# Recognizing a Loop-Rich Surface on a DNA Methyltransferase

A surface made largely of loops poses an awkward chemical problem when it mixes arginines, asparagines and aromatic rings. A binder must cover the nonpolar patches while replacing the water that the polar groups beside them give up. Such was the site on this adenine-specific, site-specific DNA methyltransferase from Bacillota, here paired with an 86-residue minibinder. All structures and binding outcomes described here were computed, not measured.

Target sequence: MEHIQLKPIIKWAGGKSRLINKFLPYFPAEFNNYHEPFLGSGAVFFSLFNEIASRKAKAYISDLNDELINLYEVVRDDVEGIIKVSKEHIYDRDYYYYIRSLDPDKLSRTKRASRMLYLNKTCFNGLWRVNSSGQFNVAFGNYTNPKIVDVPVLRSASSVFKQAKLYCGDFEEVVLENAKSGDFVYLDPPYVPLSSTANFTGYTPYSFAKDDHLRLKRVFTQLVKRGCFVALSNSNTEMAKELYEGYNIKTVSATRAINCNTQKRGAIQELLILSYPDELSRYNYRPLCSINFSTSHI

Starting binder sequence: MARLTLADIENMDANEYLDRLDQTDDDLHMYAWYFFLEEAQRETDPERQQYWLRQFEILGDLGDDHDPAEVERKGRAVAARLRARE

Here is the predicted structure of the unmutated complex.
Amino acid sequence: MEHIQLKPIIKWAGGKSRLINKFLPYFPAEFNNYHEPFLGSGAVFFSLFNEIASRKAKAYISDLNDELINLYEVVRDDVEGIIKVSKEHIYDRDYYYYIRSLDPDKLSRTKRASRMLYLNKTCFNGLWRVNSSGQFNVAFGNYTNPKIVDVPVLRSASSVFKQAKLYCGDFEEVVLENAKSGDFVYLDPPYVPLSSTANFTGYTPYSFAKDDHLRLKRVFTQLVKRGCFVALSNSNTEMAKELYEGYNIKTVSATRAINCNTQKRGAIQELLILSYPDELSRYNYRPLCSINFSTSHI
Amino acid sequence: MARLTLADIENMDANEYLDRLDQTDDDLHMYAWYFFLEEAQRETDPERQQYWLRQFEILGDLGDDHDPAEVERKGRAVAARLRARE
């Protein structure tokens, strides 16, 4: 019997794979549809998928990054094609830099997706970054026998993406068009701060600036007014705490694998901001039907 | 565009490094990554340590597919080699 793994097909900055077990207890015990407009690697979505599917709920997943969404669309629609193309890649430093140098706009959709998958699996740390000219600029990872084409994982992801509503778009447009009362919305915006030397006069090198965080707060409030359950993760900063003052704010610590052998001081702290009280979270939930139901089941 | 020196890298945060580098080579990326890790390991102030750990994280998360100890040893070796060449 083949084991089906529901997990991300790529690595992504801010990925929640290590934090999922610490976030899940705070997610709502019951909800209607699911929304994730900062999809990234999809780690949270994959962890919830079986539950979403068993409820026959819809999942609205999206990201602004069109390279990422193209990859997911190709996996959804032509998983055997991207597998075939991707198996022709080789793990070699000169070949990596050749593939990196290709202009994605001149590639077919499947070859463009295959390039992204190859670079993500073979670059240093799965980092997806571009320079100011839009060119992917991450170095070769120099791994020993990286798993570039994971066929079972890709085929599982294909099946999962066919059952979701996948969009490329701005978080506000996608979530406000689709979210309804009783839905669960998970928000994981970019955290990367502006640097002093990259902070050019008259130029904004970072697409998720202070105004974007303020706009996200307004969207958060609108979703709460609609009756949505909203959970938002962010860096543990004074700005985030002030912006979401009055909501249910949790601090969650993640030990980095490299730093865990040296000291506890290596833990990065994240905020998880909840629109709902602990009584509605999984770890504290007591549905009335399970209480009334216990005499017939035991 | 001129190649970044080790001193240039040591005076940048991770985003500046990524934004200014027209094309990254693997030794310079490994150096930058390891430098931020070294600073985080030396740091005694919790807020400054979180800054260094954040810079390290921006340059990459190893994920579950790689041995962190092996990657750290490679980073240390690359950093030592590059420092000796200056």
């Amino acid at each position: 019997m083949e084991h089906i793994q529901l997990k991300p097909i790529i690595k992504w900055a801010g990925g929640k794979s290590r934090l999922i077990n610490k976030f899940l207890p705070y997610f709502p015990a019951e909800f209607n549809n699911y929304h994730e407009p900062f999809l990234g690697s999809g780690a949270v979505f994959f962890s919830l998928f079986n539950e979403i599917a068993s409820r026959k709920a819809k999942a609205y997943i999206s990201d602004l990054n069109d390279e990422l969404i193209n990859l997911y669309e190709v996996v959804r629609d032509d998983v055997e094609g991207i597998i075939k193309v991707s198996k022709e890649h080789i793990y070699d430093r000169d070949y990596y830099y050749y593939i990196r140098s290709l202009d994605p706009d001149k590639l077919s959709r499947t070859k463009r997706a295959s390039r992204m998958l190859y670079l993500n699996k073979t670059c240093f740390n799965g980092l997806w970054r571009v320079n100011s000219s839009g060119q992917f600029n991450v170095a070769f990872g120099n791994y020993t026998n990286p798993k570039i084409v994971d066929v079972p994982v890709l085929r599982s992801a294909s099946s999962v993406f066919k059952q979701a509503k996948l969009y490329c778009g701005d978080f506000e447009e996608v979530v406000l068009e689709n979210a309804k009362s009783g839905d669960f919305v998970y928000l994981d915006p970019p955290y990367v701060p502006l640097s002093s030397t990259a902070n050019f006069t008259g130029y904004t090198p970072y697409s998720f600036a202070k105004d974007d965080h303020l706009r996200l707060k307004r969207v958060f409030t609108q979703l709460v007014k609609r009756g949505c359950f909203v959970a938002l993760s962010n860096s543990n900063t004074e700005m985030a705490k002030e912006l979401y003052e009055g909501y249910n704010i949790k601090t969650v610590s993640a030990t980095r694998a490299i730093n865990c052998n040296t000291q506890k001081r290596g833990a990065i702290q994240e905020l998880l901001i909840l629109s709902y009280p602990d009584e509605l979270s999984r770890y504290n939930y007591r549905p009335l039907c399970s209480i009334n139901f216990s005499t017939s089941h035991i | 565009m001129a190649r970044l020196t080790l001193a240039d890298i040591e005076n940048m945060d991770a985003n500046e490094y990524l934004d200014r580098l027209d094309q990254t080579d693997d030794d310079l990326h490994m150096y930058a990554w390891y430098f931020f890790l070294e600073e985080a390991q030396r740091e005694t102030d919790p807020e400054r340590q979180q800054y260094w750990l954040r810079q390290f994280e921006i340059l990459g998360d190893l994920g579950d597919d790689h041995d962190p100890a092996e990657v750290e040893r490679k980073g240390r070796a690359v950093a030592a080699r590059l420092r000796a060449r200056e």

Each round altered the working design, meaning the best binder up to that point. Substituted residues always belonged to the binder.

## The third helix and the binder's later segments

Round 1 combined Leu21→Gln + Asp26→Glu + Ala79→Leu. The Leu21 backbone had hydrogen-bonded to target Asn137, Asp26 had paired with target Arg93 and lain against Phe140, and Ala79 had no lasting contact. With these substitutions in place, the binder was predicted to outbind the starting sequence, and it became the working design.

The pose shifted, leaving Gln21 grazing Asn137 and Leu79 still without a partner. Glu26 kept the aspartate's contacts and added a hydrogen bond to target Tyr97. The reach of its extra methylene may have helped, though the round did not isolate it.

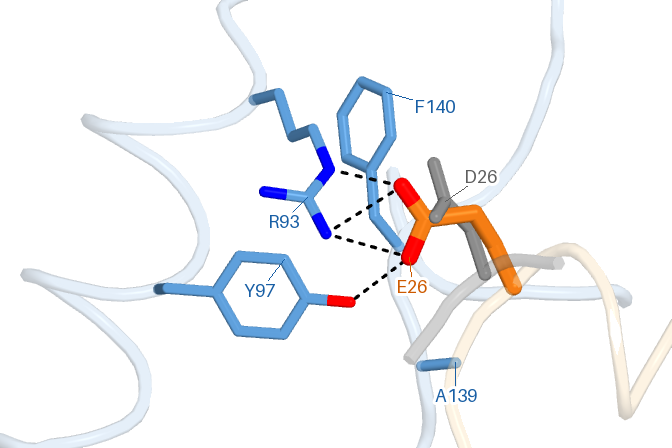
Asp26→Glu beside target Arg93, Tyr97, Ala139 and Phe140, with the old side chain gray, the new one orange and the target residues blue. The close-ups each come from a single predicted structure, whose polar contacts are dashed; the text goes by what most predictions agree on, which may be fewer bonds.

Round 2 introduced Glu57→Phe + Gly63→Leu. Glu57 had rested on target Ile268, and the Gly63 backbone had hydrogen-bonded to target Arg18. The modelled complex was likely looser than that of the working design. In a shifted pose, Phe57 still met Ile268, while Leu63 lost the bond to Arg18, which now paired with binder Asp64. Losing either an acid near a basic surface or a flexible loop glycine could have been responsible.

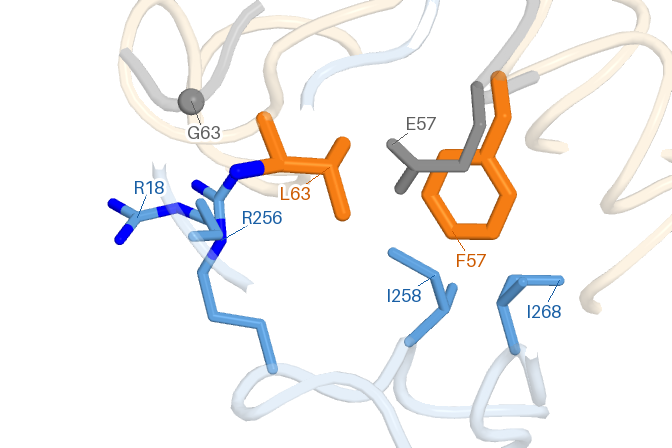
Glu57→Phe + Gly63→Leu with target Arg18, Arg256, Ile258 and Ile268.

Round 3 tested Asp25→Trp + Thr44→Gln + His66→Glu. Asp25 had no persistent partner, Thr44 had brushed target Asn261, and the His66 backbone had hydrogen-bonded to target Arg256. Modelling suggested that the binder lost affinity. No reliable pose emerged, so contacts could not explain the loss.

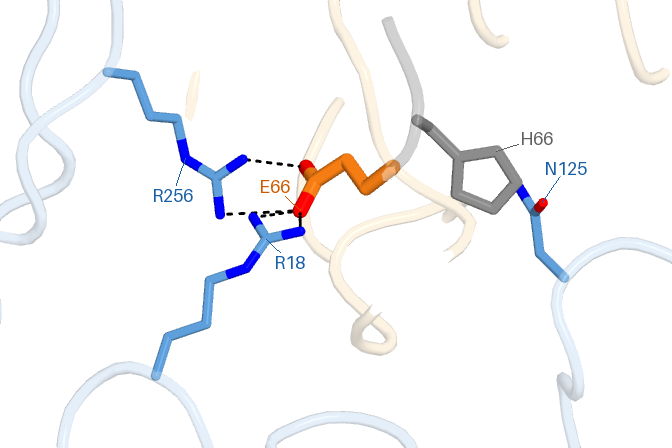
His66→Glu near target Arg18, Asn125 and Arg256.

## Around target Arg129 and Phe124

Round 4 brought Leu18→Asp + Trp33→Ala + Asp65→Glu. Leu18 had leaned on target Arg129, Trp33 had covered target Phe124 and Asn125, and Asp65 had just reached target Arg18. The variant's predicted affinity was much lower than the working design's, and its placement was uncertain. Removing two large hydrophobic side chains plausibly cost buried surface, although their shares could not be separated.

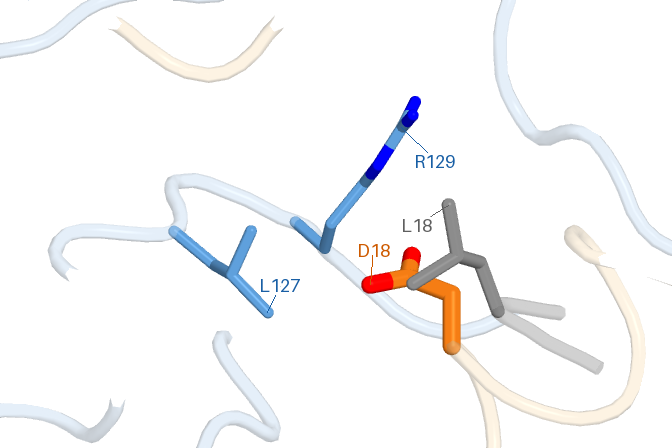
Leu18→Asp beside target Leu127 and Arg129.

Round 5 paired Asp19→Ile + Gln50→Met. Asp19 had formed a salt bridge with target Arg129, and Gln50 had hydrogen-bonded to the backbone of target Ala267 and Gln269. Where these substitutions were made, computed affinity climbed, and both were carried forward.

Met50 settled against target Ile268 and the Ile19 backbone bonded to target Asn137, while binder Asn15 lost its hydrogen bond to Arg129. Exposed polar interactions compete with water, so exchanging some for a nonpolar contact may have been profitable.

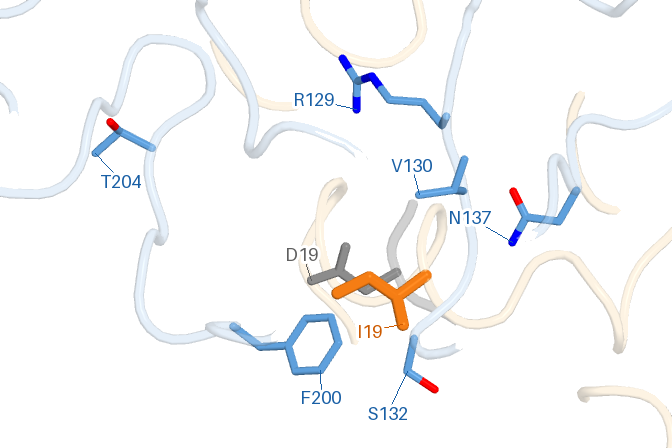
Asp19→Ile among target Arg129, Val130, Ser132, Asn137, Phe200 and Thr204.

Round 6 applied His29→Phe + Trp33→Phe. Both original rings had touched target Phe124, and Trp33 had also met Asn125. This pair of substitutions greatly worsened predicted binding and left no dependable pose. Aromatic character alone was apparently insufficient, perhaps because phenylalanine lacks both the ring nitrogens of these residues and the breadth of tryptophan.

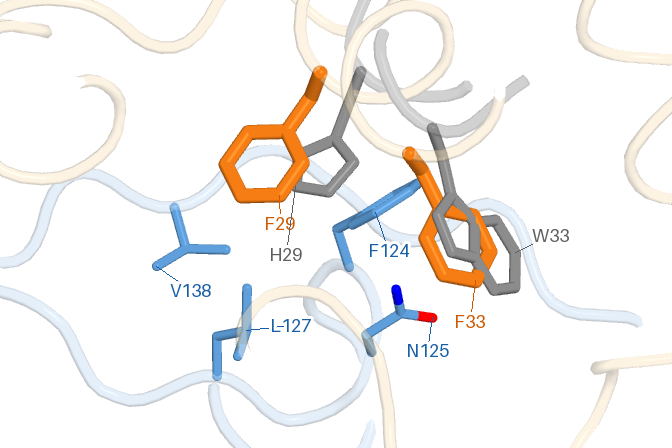
His29→Phe + Trp33→Phe with target Phe124, Asn125, Leu127 and Val138.

Round 7 joined Ile19→Asp + Leu62→Asn. Ile19 had bonded through its backbone to target Asn137, while Leu62 had nestled among target Trp12, Ala13 and Leu127. With both in place, the binder was predicted to fall far short of the working design and could not be placed reliably. A polar amide would probably suit the nonpolar surroundings of Leu62 poorly, but this round alone could not apportion the loss.

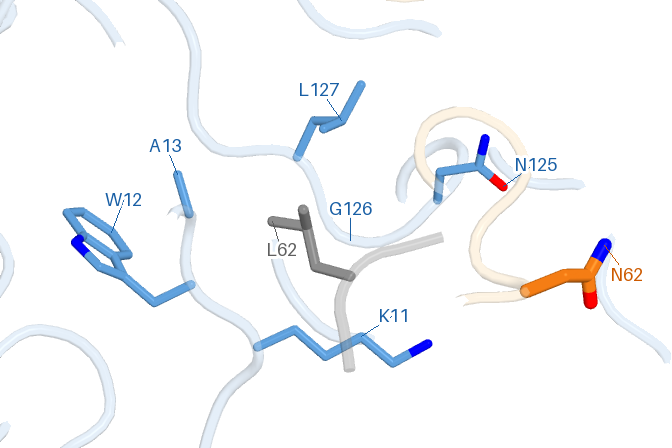
Leu62→Asn, overlaid on the earlier design's pose, near target Lys11, Trp12, Ala13, Asn125 and Leu127.

Round 8 comprised Leu18→Phe + Ile19→Asp + Leu59→Gln. Leu18 had contacted target Arg129, the backbones of Leu18 and Ile19 had bonded to target Asn137, and that of Leu59 to target Asn125. The predicted complex was likely much looser than the working design's, and its geometry was unresolved. Backbone bonds require no particular side chain, but altered bulk or polarity might have disturbed the packing that aligned them.

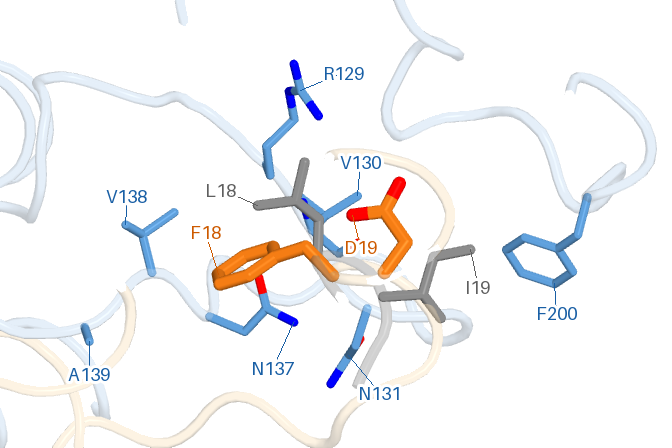
Leu18→Phe + Ile19→Asp, overlaid on the earlier design's pose, with target residues including Arg129, Asn131, Asn137 and Phe200.

## Salt bridges and the fourth helix

Round 9 made Glu26→Asp + Asp61→Ser. Glu26 had engaged target Arg93, Tyr97 and Phe140, and Asp61 had formed a salt bridge with target Lys11. Modelling suggested a large loss of affinity and gave no trustworthy pose. Shortening one acid and removing another may have weakened two charge pairs at once.

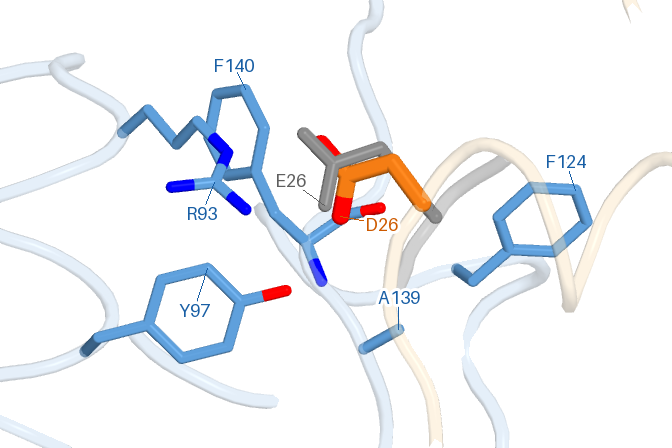
Glu26→Asp, overlaid on the earlier design's pose, with target Arg93, Tyr97, Phe124, Ala139 and Phe140.

Round 10 was a single substitution, Gln49→Val, at a fourth-helix residue that had lain against target Cys260. Judged by the model, the variant's affinity was far lower than the working design's. Val49 held no stable contact, and other contacts rearranged, with binder Asn15 reaching target Phe200, for example. Short, β-branched valine may have lacked the reach of glutamine or suited the helix less well, though one lost contact hardly explained so large an effect.

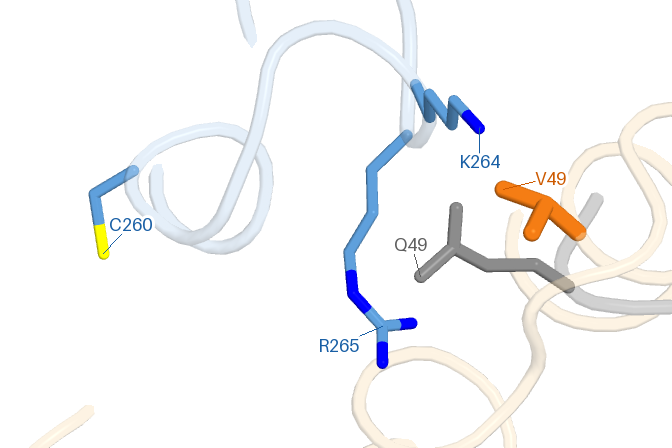
Gln49→Val near target Cys260, Lys264 and Arg265.

## The target's Asn137 loop and its neighbours

Round 11 applied Gln21→Leu, restoring the starting residue in this binder loop. Gln21 had touched target Asn137 and Val138 and hydrogen-bonded to the Ala139 backbone. Where leucine was restored, predicted affinity rose, and the variant became the working design.

Leu21 lay against target Arg129, Asn137 and Val138 in a shifted pose. Binder Asp22 gained a hydrogen bond to Asn137, and binder Glu57 a salt bridge to target Arg256, while binder Leu18 and Ile19 gave up their backbone bonds. Leucine probably suited the valine and the aliphatic stem of the arginine better than an amide did.

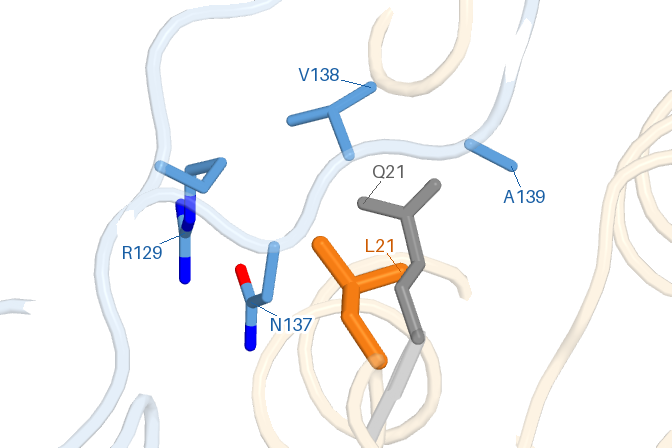
Gln21→Leu beside target Arg129, Asn137, Val138 and Ala139.

Round 12 combined Leu21→His + Asp22→Leu + His66→Ser. Leu21 had occupied the patch just described, Asp22 had hydrogen-bonded to target Asn131 and Asn137, and His66 had skimmed target Asn125. The combination sharply worsened computed binding, with no credible pose. Placing a polar group at a packing position and a nonpolar one at a hydrogen-bonding position probably mismatched both.

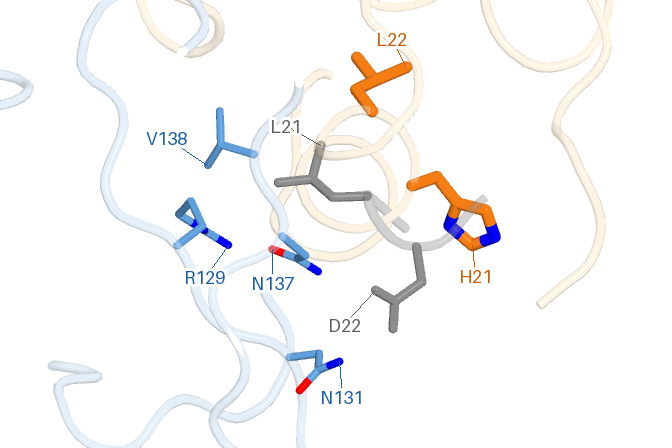
Leu21→His + Asp22→Leu, overlaid on the earlier design's pose, with target Arg129, Asn131, Asn137 and Val138.

Round 13 introduced Ile19→Tyr + Leu59→Ala. Ile19 had by now come to rest on target Thr201, and the Leu59 backbone still bonded to target Asn125. With these substitutions in place, the modelled binder appeared to underperform the working design. Tyr19 met target Tyr203, Ala59 only grazed target Phe124 and Leu127, and the bond to Asn125 passed to binder Gly60. The missing bulk of leucine may have mattered, although the tyrosine could also have contributed.

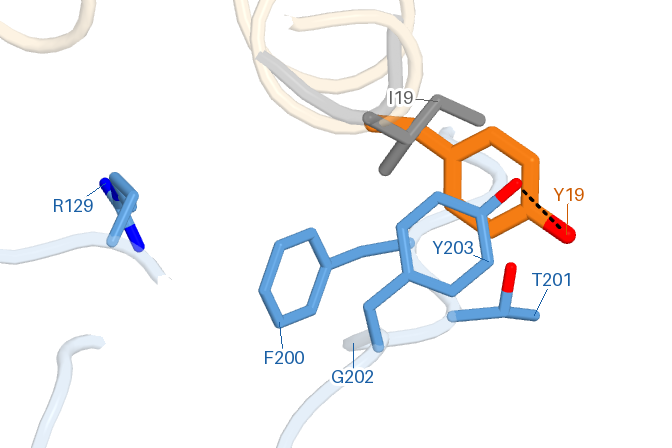
Ile19→Tyr with target Arg129, Phe200, Thr201, Gly202 and Tyr203.

Round 14 made Ile19→Asp alone, replacing the side chain that lay on target Thr201. The predicted complex was likely about as tight as before, and the working design kept isoleucine. Asp19 formed a salt bridge with target Arg129, apparently a fair exchange for the lost packing. This pointed to the accompanying substitutions as the main causes in rounds 5, 7 and 8, although the pose had since shifted.

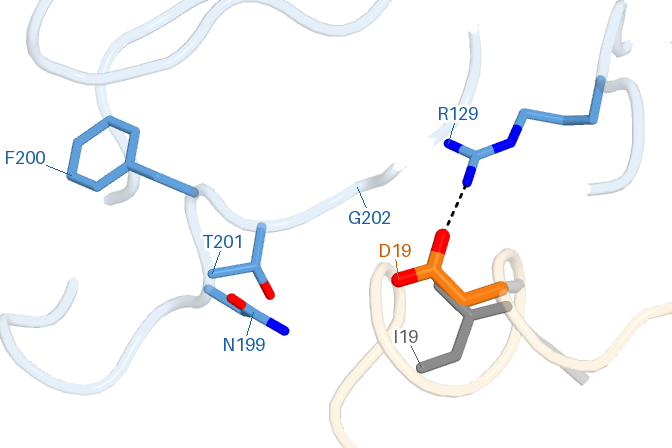
Ile19→Asp with target Arg129, Asn199, Phe200, Thr201 and Gly202.

Round 15 paired Glu26→Asp + His29→Gly in the third helix. Glu26 had bridged target Arg93 and Tyr97 beside Phe140, and His29 had contacted target Phe124. Modelling suggested that the binder lost much of its affinity, and no pose could be assigned with confidence. A shorter acid, a missing ring and the tendency of glycine to loosen helices were all possible causes.

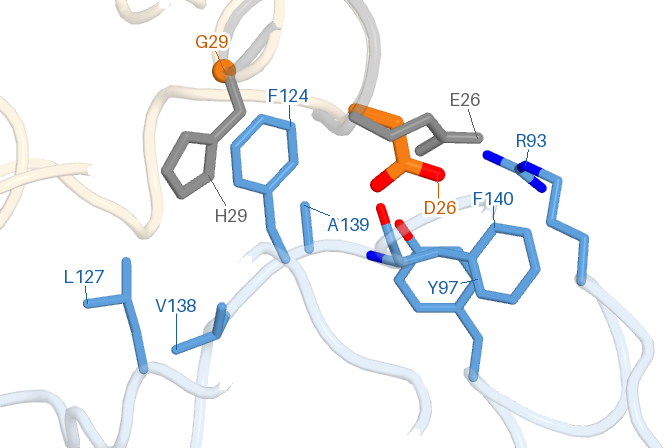
Glu26→Asp + His29→Gly, overlaid on the earlier design's pose, with target residues including Arg93, Tyr97, Phe124 and Phe140.

## The interface as a whole

The best design overall came from round 11: MARLTLADIENMDANEYLIRLDQTDEDLHMYAWYFFLEEAQRETDPERQMYWLRQFEILGDLGDDHDPAEVERKGRAVLARLRARE

It differed from the start by Asp19→Ile + Asp26→Glu + Gln50→Met + Ala79→Leu. Its interface was modelled with confidence, and its predicted binding was far better than that of the starting binder.

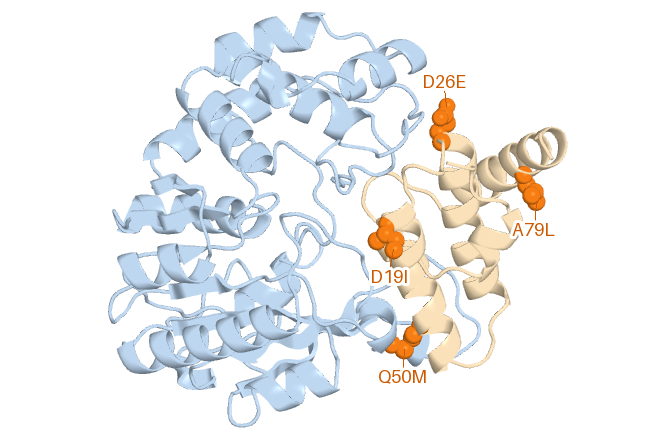
The final complex, with the target pale blue, the binder pale orange and the side chains that differ from the start shown as orange spheres.

The predictions favored a third helix that offered Glu26 to target Arg93, Tyr97 and Phe140, and gathered His29, Met30 and Trp33 around target Phe124. Nearby, they favored binder Leu18 and Leu21 against target Arg129, with Asp22 hydrogen-bonding to target Asn131 and Asn137. In the fourth helix, binder Glu57 paired with target Arg256, and the Leu59 backbone held target Asn125. Binder position 19 accepted isoleucine or aspartate, while Met50 and Leu79 were retained without lasting contacts in the final pose.

Single substitutions gave the clearest predicted preferences: leucine over glutamine at binder position 21, and glutamine over valine at 49. With less certainty about individual residues, the combined substitutions argued against shortening Glu26, replacing the rings of His29 and Trp33, making Asp22 nonpolar, or putting polar side chains in place of the binder's leucines at 18, 59 and 62.